Side-chain substitutions in a minibinder against a DUF1810 protein

The target was a bacterial DUF1810 domain-containing protein.

Target sequence: MRSDGFDLERFVSAQADSYQRVLAELTGGKKQSHWMWYIFPQIAGLGRSDMAQRYAIQSLAEAVAYRQHPILGPRLLTCCGLVVAVEGKTALEILGSGIDVQKFQSSMTLFALTADGESVFSAALDNYFAGEADTQTLVLLRK

Starting binder sequence: QPPSAFEQLKQAFEQLAQRLEQAPNPEEAKELLEASEDEAAELFRQMSPEEQVEMRLYFAQRFAPRREMRELFKRIIREAQQQ

Folding the sequences together gives this model.
């Protein structure tokens, strides 16, 4: 039974066996395995793969529910906080590919909209993207 | 048994966060942050690499939502690396 009308359990399940590895990689300042889709989710309509579609966030309402989730919300804050605290590296150096950097910008744009004012998500945009939002995410959210 | 550098820094962050919430204006908050920075950097520098990883995780889990704490920690890490 979904308490909020969204299937957020798909994220909890995807993270169950991988989250400790995610933490280890991010505290080391370098992503080394494949987890972007369900650790830093982005709005639906950006990716075409089965993984991208399975873990796409369908709406701002779902992003808000994700942020308020007692497991997923704190995990997202922690992971973003770890990225922002890496000194001396670009997003490309931390995340390893331009595709993952784009996904990160898209995810931070989405989740920054779930906060009133400054957040760790807007700090990530400031640190790594000169404060620029992902325009495609904003377009998709307005439709 | 005396507290480790890790436990001292953890306690310092918790006390600072509480004092920042109680600070009556931005100037006193700024003074609190500046007063804490050098001692915190020295404690962080004294930690083993494994302890520094653990501190980064603790800090993110506890303070990622807090802008002034995030900014302080970034300065602490930068300062610790310079010496």
């Amino acid at each position: 039974m979904r308490s909020d009308g969204f299937d957020l359990e798909r994220f909890v399940s995807a993270q169950a066996d991988s989250y400790q590895r995610v933490l280890a990689e991010l505290t080391g300042g370098k992503k080394q395995s494949h987890w972007m889709w369900y650790i830093f989710p982005q709005i639906a309509g950006l990716g075409r793969s089965d993984m991208a579609q399975r873990y796409a966030i369908q709406s701002l309402a779902e992003a808000v529910a994700y942020r308020q989730h007692p497991i997923l919300g704190p995990r997202l804050l922690t992971c973003c906080g770890l990225v922002v605290a890496v000194e001396g590296k670009t997003a490309l150096e931390i995340l390893g590919s331009g595709i993952d950097v784009q996904k990160f910008q898209s995810s931070m744009t989405l989740f920054a909209l779930t906060a009133d004012g400054e957040s760790v998500f807007s700090a990530a945009l400031d640190n790594y993207f000169a404060g620029e939002a992902d325009t495609q995410t904003l377009v998709l959210l307005r439709k | 048994q005396p507290p480790s550098a890790f436990e001292q820094l953890k306690q310092a962050f918790e006390q600072l966060a509480q004092r920042l919430e109680q600070a009556p204006n931005p100037e006193e908050a700024k003074e609190l942050l500046e007063a804490s920075e050098d001692e915190a950097a020295e404690l962080f520098r004294q930690m083993s690499p494994e302890e520094q990883v653990e501190m980064r995780l603790y800090f993110a889990q506890r303070f990622a939502p807090r802008r002034e704490m995030r900014e302080l920690f970034k300065r602490i890490i930068r300062e610790a690396q310079q010496q």

Nothing was measured in the laboratory, and every structure and effect on binding is a model's prediction.

The first design made the substitution L57→I in helix 3 of the binder, and it was predicted to bind far better than the starting sequence. Isoleucine lay against target L23, as leucine had, while binder A60 gained a contact with target G81. The two side chains are equal in size, but isoleucine branches closer to the backbone, which may have let the helix settle more snugly. L57→I was carried forward.

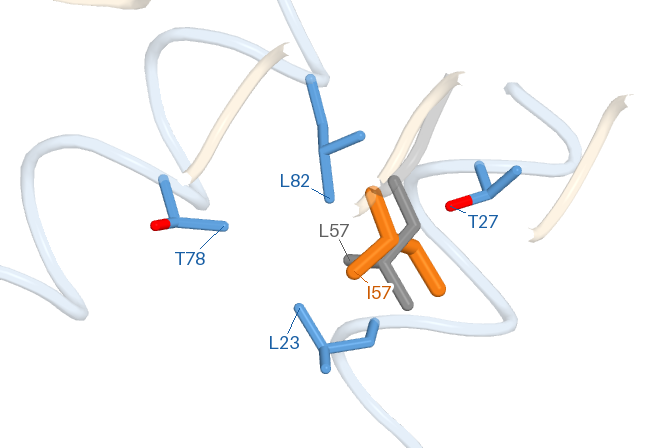
L57→I beside target L23, T27, T78 and L82, with the old side chain in gray, the new one in orange and the target's residues in blue. These views use one predicted model apiece and draw its polar contacts as dashes; the text goes by what most predictions agree on, which may be fewer bonds.

With R70→F, in helix 4, computed binding fell sharply from that of the best design so far. The arginine had formed a salt bridge with target E118 and rested against V120, whereas the variant could not be placed on the target with confidence. A rigid, uncharged ring cannot pair with glutamate and may also have fitted poorly. R70 was retained.

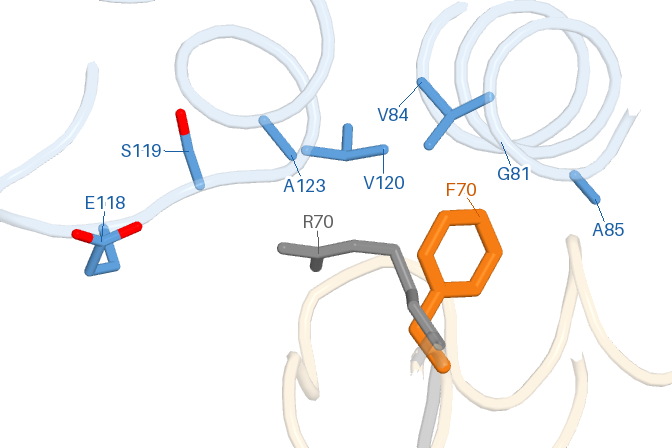
R70→F with target V84, E118, S119 and V120.

A60→V, in helix 3, gave a much poorer predicted binder. Alanine had nestled against target T78, G81 and L82, and with valine no reliable complex emerged. Because glycine has no side chain, a neighboring helix can approach G81 very closely, probably leaving no room for valine's extra methyl groups. The substitution was dropped.

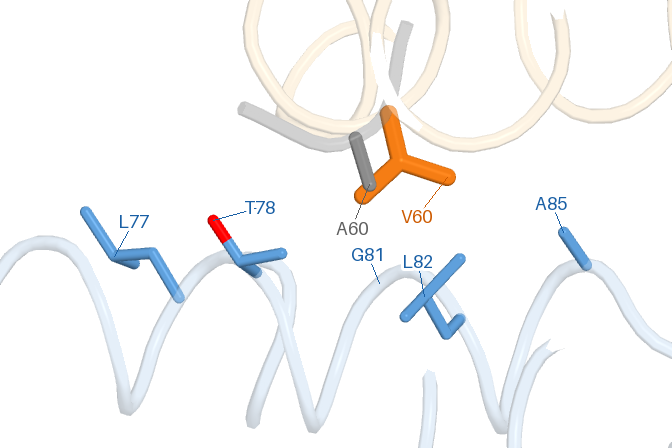
A60→V among target T78, G81, L82 and A85.

The next design carried I57→T in helix 3 and underperformed the best design so far in silico by a wide margin. Isoleucine had touched target L23, but the threonine variant had no well-defined position on the target. Threonine keeps the early branch while being shorter and bearing a hydroxyl, which suggested that branching alone was insufficient beside a hydrophobic partner. I57 stayed.

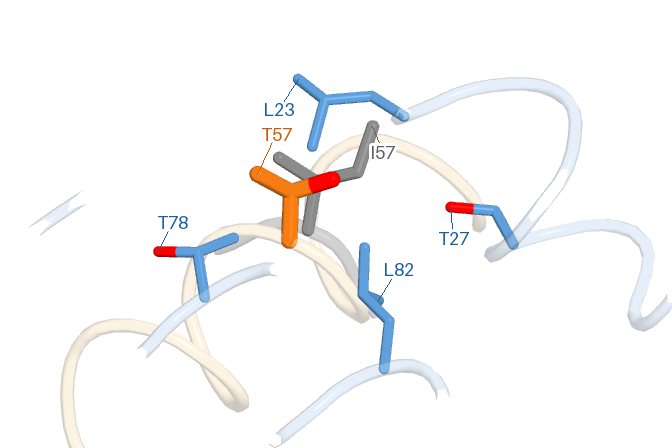
I57→T with target L23, T27, T78 and L82.

A64→I, in the loop between helices 3 and 4, was predicted to impair binding severely. Alanine had lain against target L77, whereas isoleucine met G81, V84, A85 and V120. The rest of the interface shifted too. Binder I57 reached target L82, binder Q61 formed a hydrogen bond to target T78, and binder P65 met target S119. Meanwhile, binder R56 lost its hydrogen bond to the backbone of target A85, and binder A60 and R67 parted from target T78 and E118, respectively. The larger side chain apparently made its new contacts at the price of a less favorable overall fit, and A64 was kept.

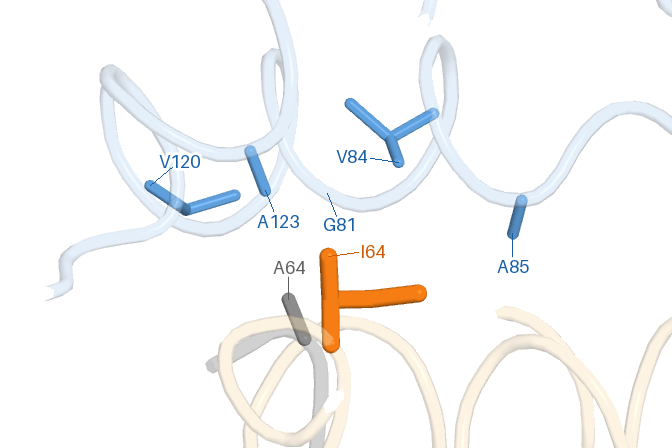
A64→I near target G81, V84, A85 and V120, with the old binder superimposed on the new pose.

Computed binding went down steeply with A60→D in helix 3. The model found no convincing arrangement to replace the one in which alanine touched target T78, G81 and L82. Aspartate would add bulk there and bury a charge with no complementary partner, and either could have accounted for the result. Alanine remained.

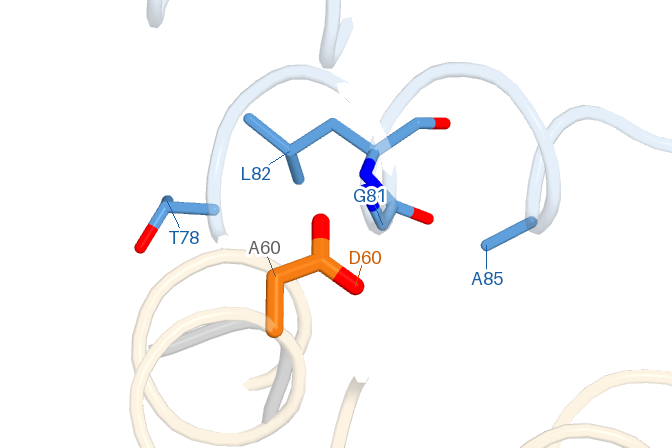
A60→D overlaid on the earlier design's pose, with target T78, G81, L82 and A85.

The design with K74→R, in helix 4, was predicted to bind worse than the best design so far. Lysine had leaned on target E87 and donated a hydrogen bond to N127. Arginine stayed against E87, formed a salt bridge with it, and exchanged the N127 bond for one to the backbone of target V84. These contacts looked reasonable and did not clearly explain the decline. K74 was retained.

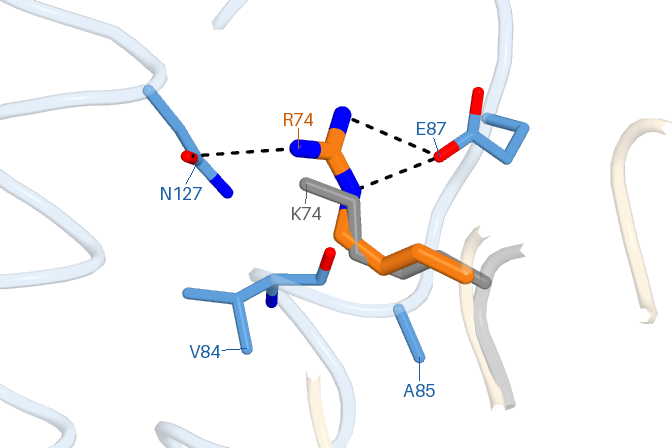
K74→R with target V84, A85, E87 and N127.

P65→A, in the loop before helix 4, was predicted to improve binding. Proline had only grazed target L77, whereas alanine sat against S119 and V120. Binder Q61 gained a hydrogen bond to target T78, binder A64 moved from target L77 to G81, and binder R70 met target V84. In exchange, binder R56 lost its bond to the backbone of target A85, and binder A60 left target T78. Removing the proline ring may have freed the loop to follow the target's surface more closely. P65→A joined L57→I in the best design so far.

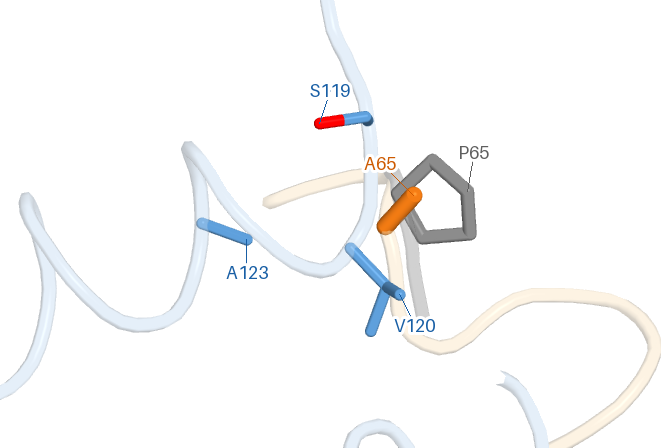
P65→A near target S119, V120 and A123, with the old binder superimposed on the new pose.

On this new background, A60→Y in helix 3 greatly underperformed in silico. Alanine had been tucked against target G81 and L82, and the tyrosine variant yielded no trustworthy complex. An aromatic ring was presumably much too large for a space that seemed unable to take even valine. The substitution was discarded.

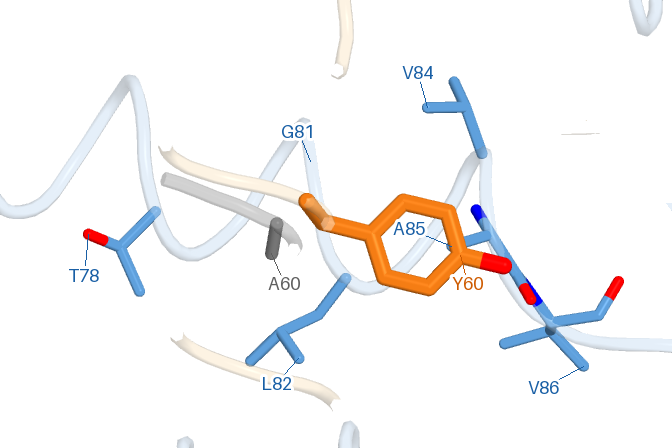
A60→Y overlaid on the earlier design's pose, with target G81, L82, V84 and A85.

Q61→F, at the next position in helix 3, made a far poorer predicted binder. Glutamine had both touched target T78 and hydrogen-bonded to it, while with phenylalanine the binder's placement became uncertain. The ring lacks the amide that pairs with a threonine hydroxyl, and its bulk may have added to the problem. Q61 was kept.

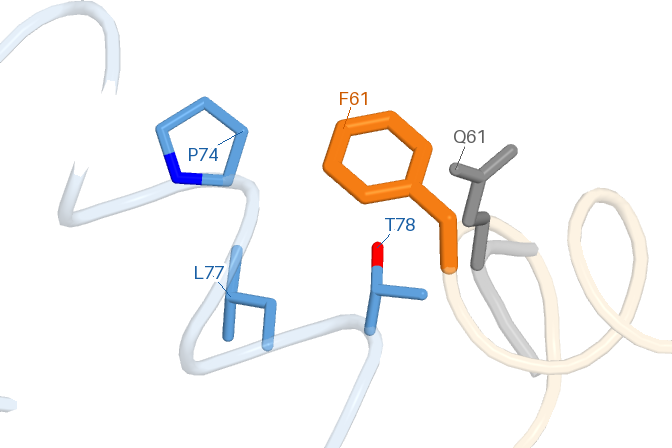
Q61→F beside target P74, L77 and T78.

With V53→M, earlier in helix 3, computed binding went up. Valine had reached only target T27, whereas methionine kept that contact and extended to L23 and A24. Its long, flexible, nonpolar side chain probably covered a part of the target helix that lay beyond valine's reach. The best design so far now carried V53→M/L57→I/P65→A.

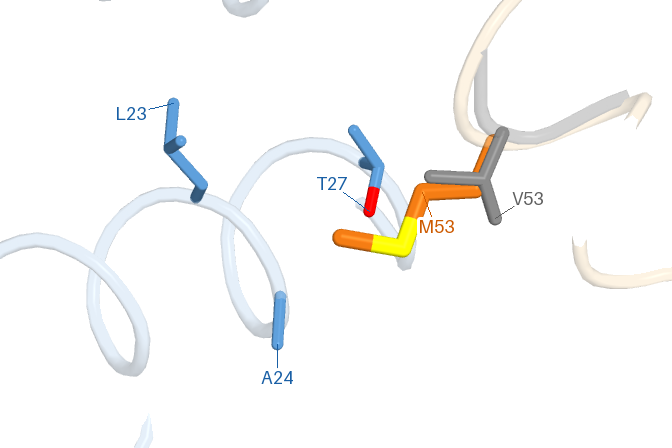
V53→M with target L23, A24 and T27.

Q81→K, near the end of the binder's helix 4, left predicted binding essentially unchanged. Glutamine had scarcely met target E87, and lysine formed a salt bridge with it. An exposed ion pair often adds little because water competes for both charges, and E87 already had a partner in binder R78. The substitution was not carried forward.

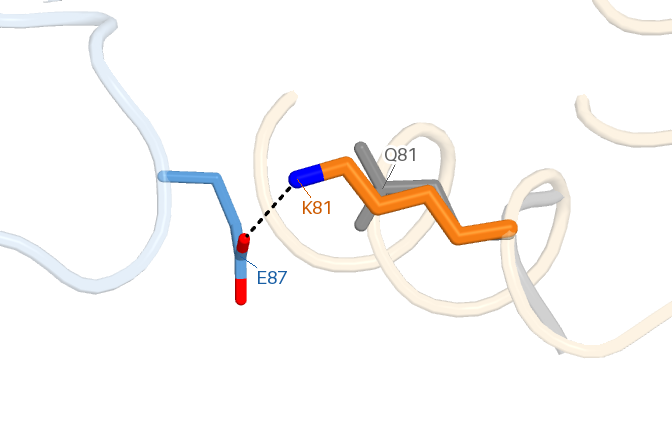
Binder substitution Q81→K beside target E87.

The design with I57→A, in helix 3, was predicted to bind far worse. In the best design so far, isoleucine lay against target T27 and L82, whereas alanine merely brushed T78 and L82. Binder Q61 also lost both its packing and its hydrogen bond with target T78, and binder A64 came away from target G81. The bulk of I57 thus appeared to help seat the neighboring residues as well, and it was retained.

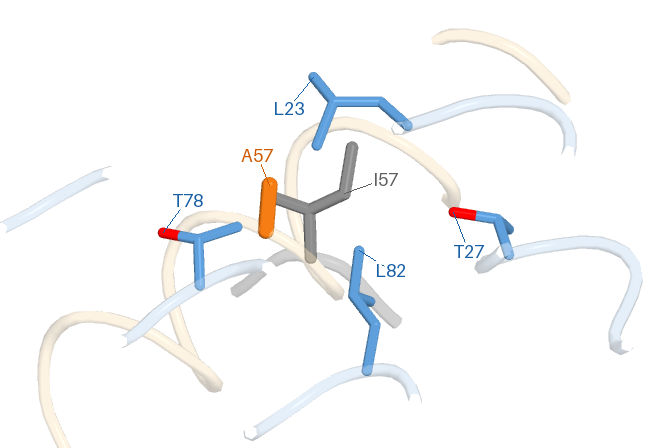
I57→A among target L23, T27, T78 and L82.

A65→F, in the binder's loop, underperformed the best design so far in silico. Alanine had contacted target S119 and V120, but phenylalanine kept only V120. Taken with the earlier result for proline, this suggested that the position suited a small side chain on an unconstrained backbone. A65 stayed.

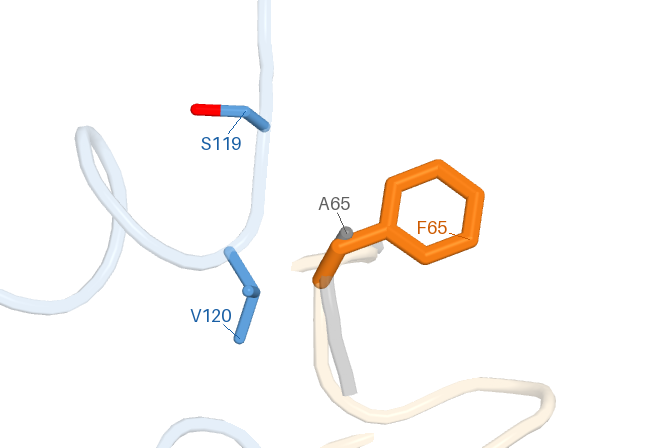
A65→F with target S119 and V120.

A60→E, in helix 3, was predicted to impair binding greatly. Where alanine had fitted against target G81 and L82, glutamate left the model without a dependable binding arrangement. Branched, aromatic and acidic replacements had now all fared alike, so size was a likelier common cause than charge. A60 was again kept.

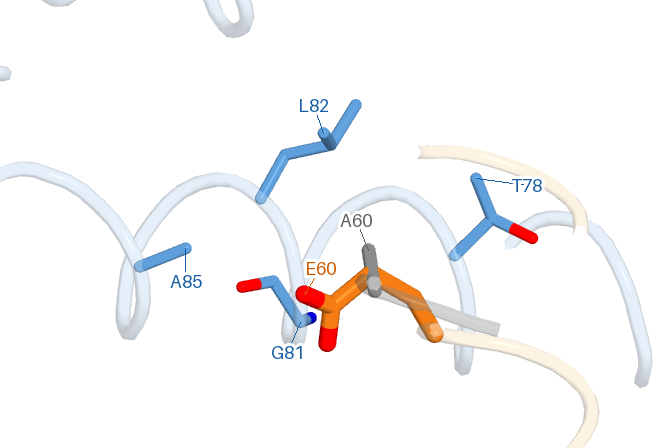
A60→E overlaid on the earlier design's pose, with target T78, G81, L82 and A85.

I57→V, in the same helix, gave a poorer predicted binder than the best design so far. Isoleucine's packing against target T27 and L82 gave way to glancing contacts with T27, T78 and L82, and binder M53 lost touch with target L23. Valine is branched and nonpolar like isoleucine but has one carbon fewer, which may explain why it fell short by less than alanine or threonine had. Isoleucine remained.

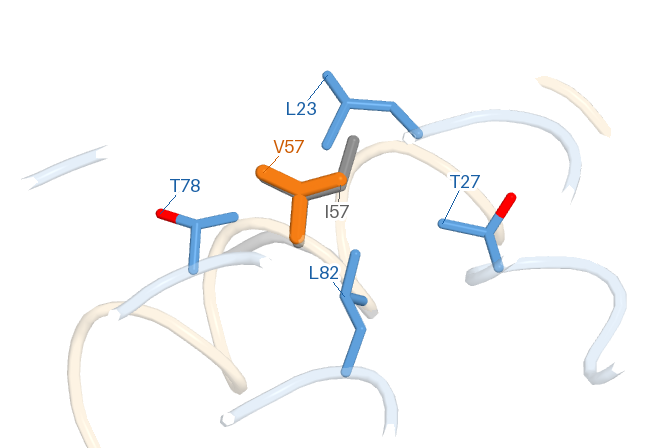
I57→V beside target L23, T27, T78 and L82.

With R56→Y, also in helix 3, computed binding went down. Arginine had rested on target T27, and tyrosine kept that contact while adding L82. The contacts therefore did not explain the outcome, although the loss of arginine's charge or flexibility may have mattered. R56 was retained.

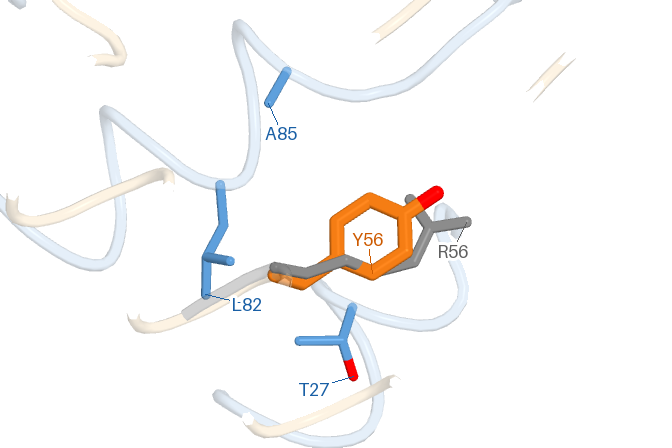
R56→Y with target T27, L82 and A85.

The best design overall carried V53→M/L57→I/P65→A. It was predicted to bind far better than the starting design, and its interface was modelled with confidence.

Final binder sequence: QPPSAFEQLKQAFEQLAQRLEQAPNPEEAKELLEASEDEAAELFRQMSPEEQMEMRIYFAQRFAARREMRELFKRIIREAQQQ

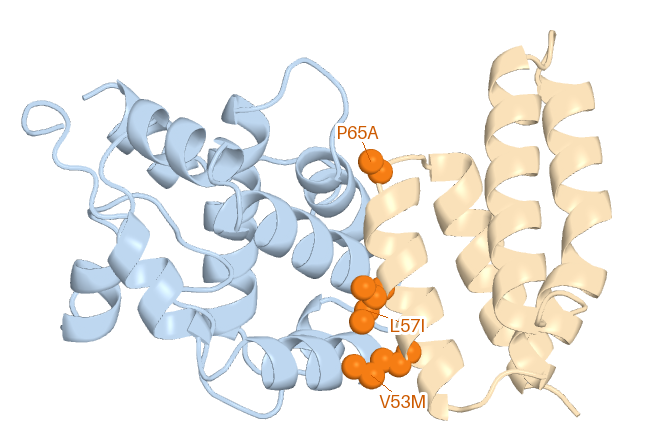
The whole final complex, with the target in pale blue, the binder in pale orange and the side chains from V53→M/L57→I/P65→A as orange spheres.

Against this target, the predictions favored a closely fitted helix 3 with side chains matched to the available space. At binder position 53, long, nonpolar methionine spanned target L23, A24 and T27. At position 57, facing target T27 and L82, isoleucine was preferred to leucine and to smaller or polar residues. Position 60 did best with alanine against target G81 and L82, and position 61 with glutamine, able to hydrogen-bond to target T78. Arginine was preferred to tyrosine at position 56. In the loop, the predictions favored alanine at both 64 and 65, the former against target G81 and the latter against S119 and V120.

Helix 4 supplied the rest of the modelled interface. Binder R70 lay against target V84, binder F73 against target A85, and binder K74 hydrogen-bonded to the backbone of target V84. Binder K74, I77 and R78 gathered around target E87, with R78 forming a salt bridge, and a further positive charge at binder position 81 brought no predicted gain. The changes to avoid, according to the predictions, were above all enlarging binder A60 or A64, replacing I57 with alanine or threonine, and putting an aromatic ring at position 61 or 70. Valine at 57, rings at 56 or 65, and arginine at 74 carried smaller predicted penalties.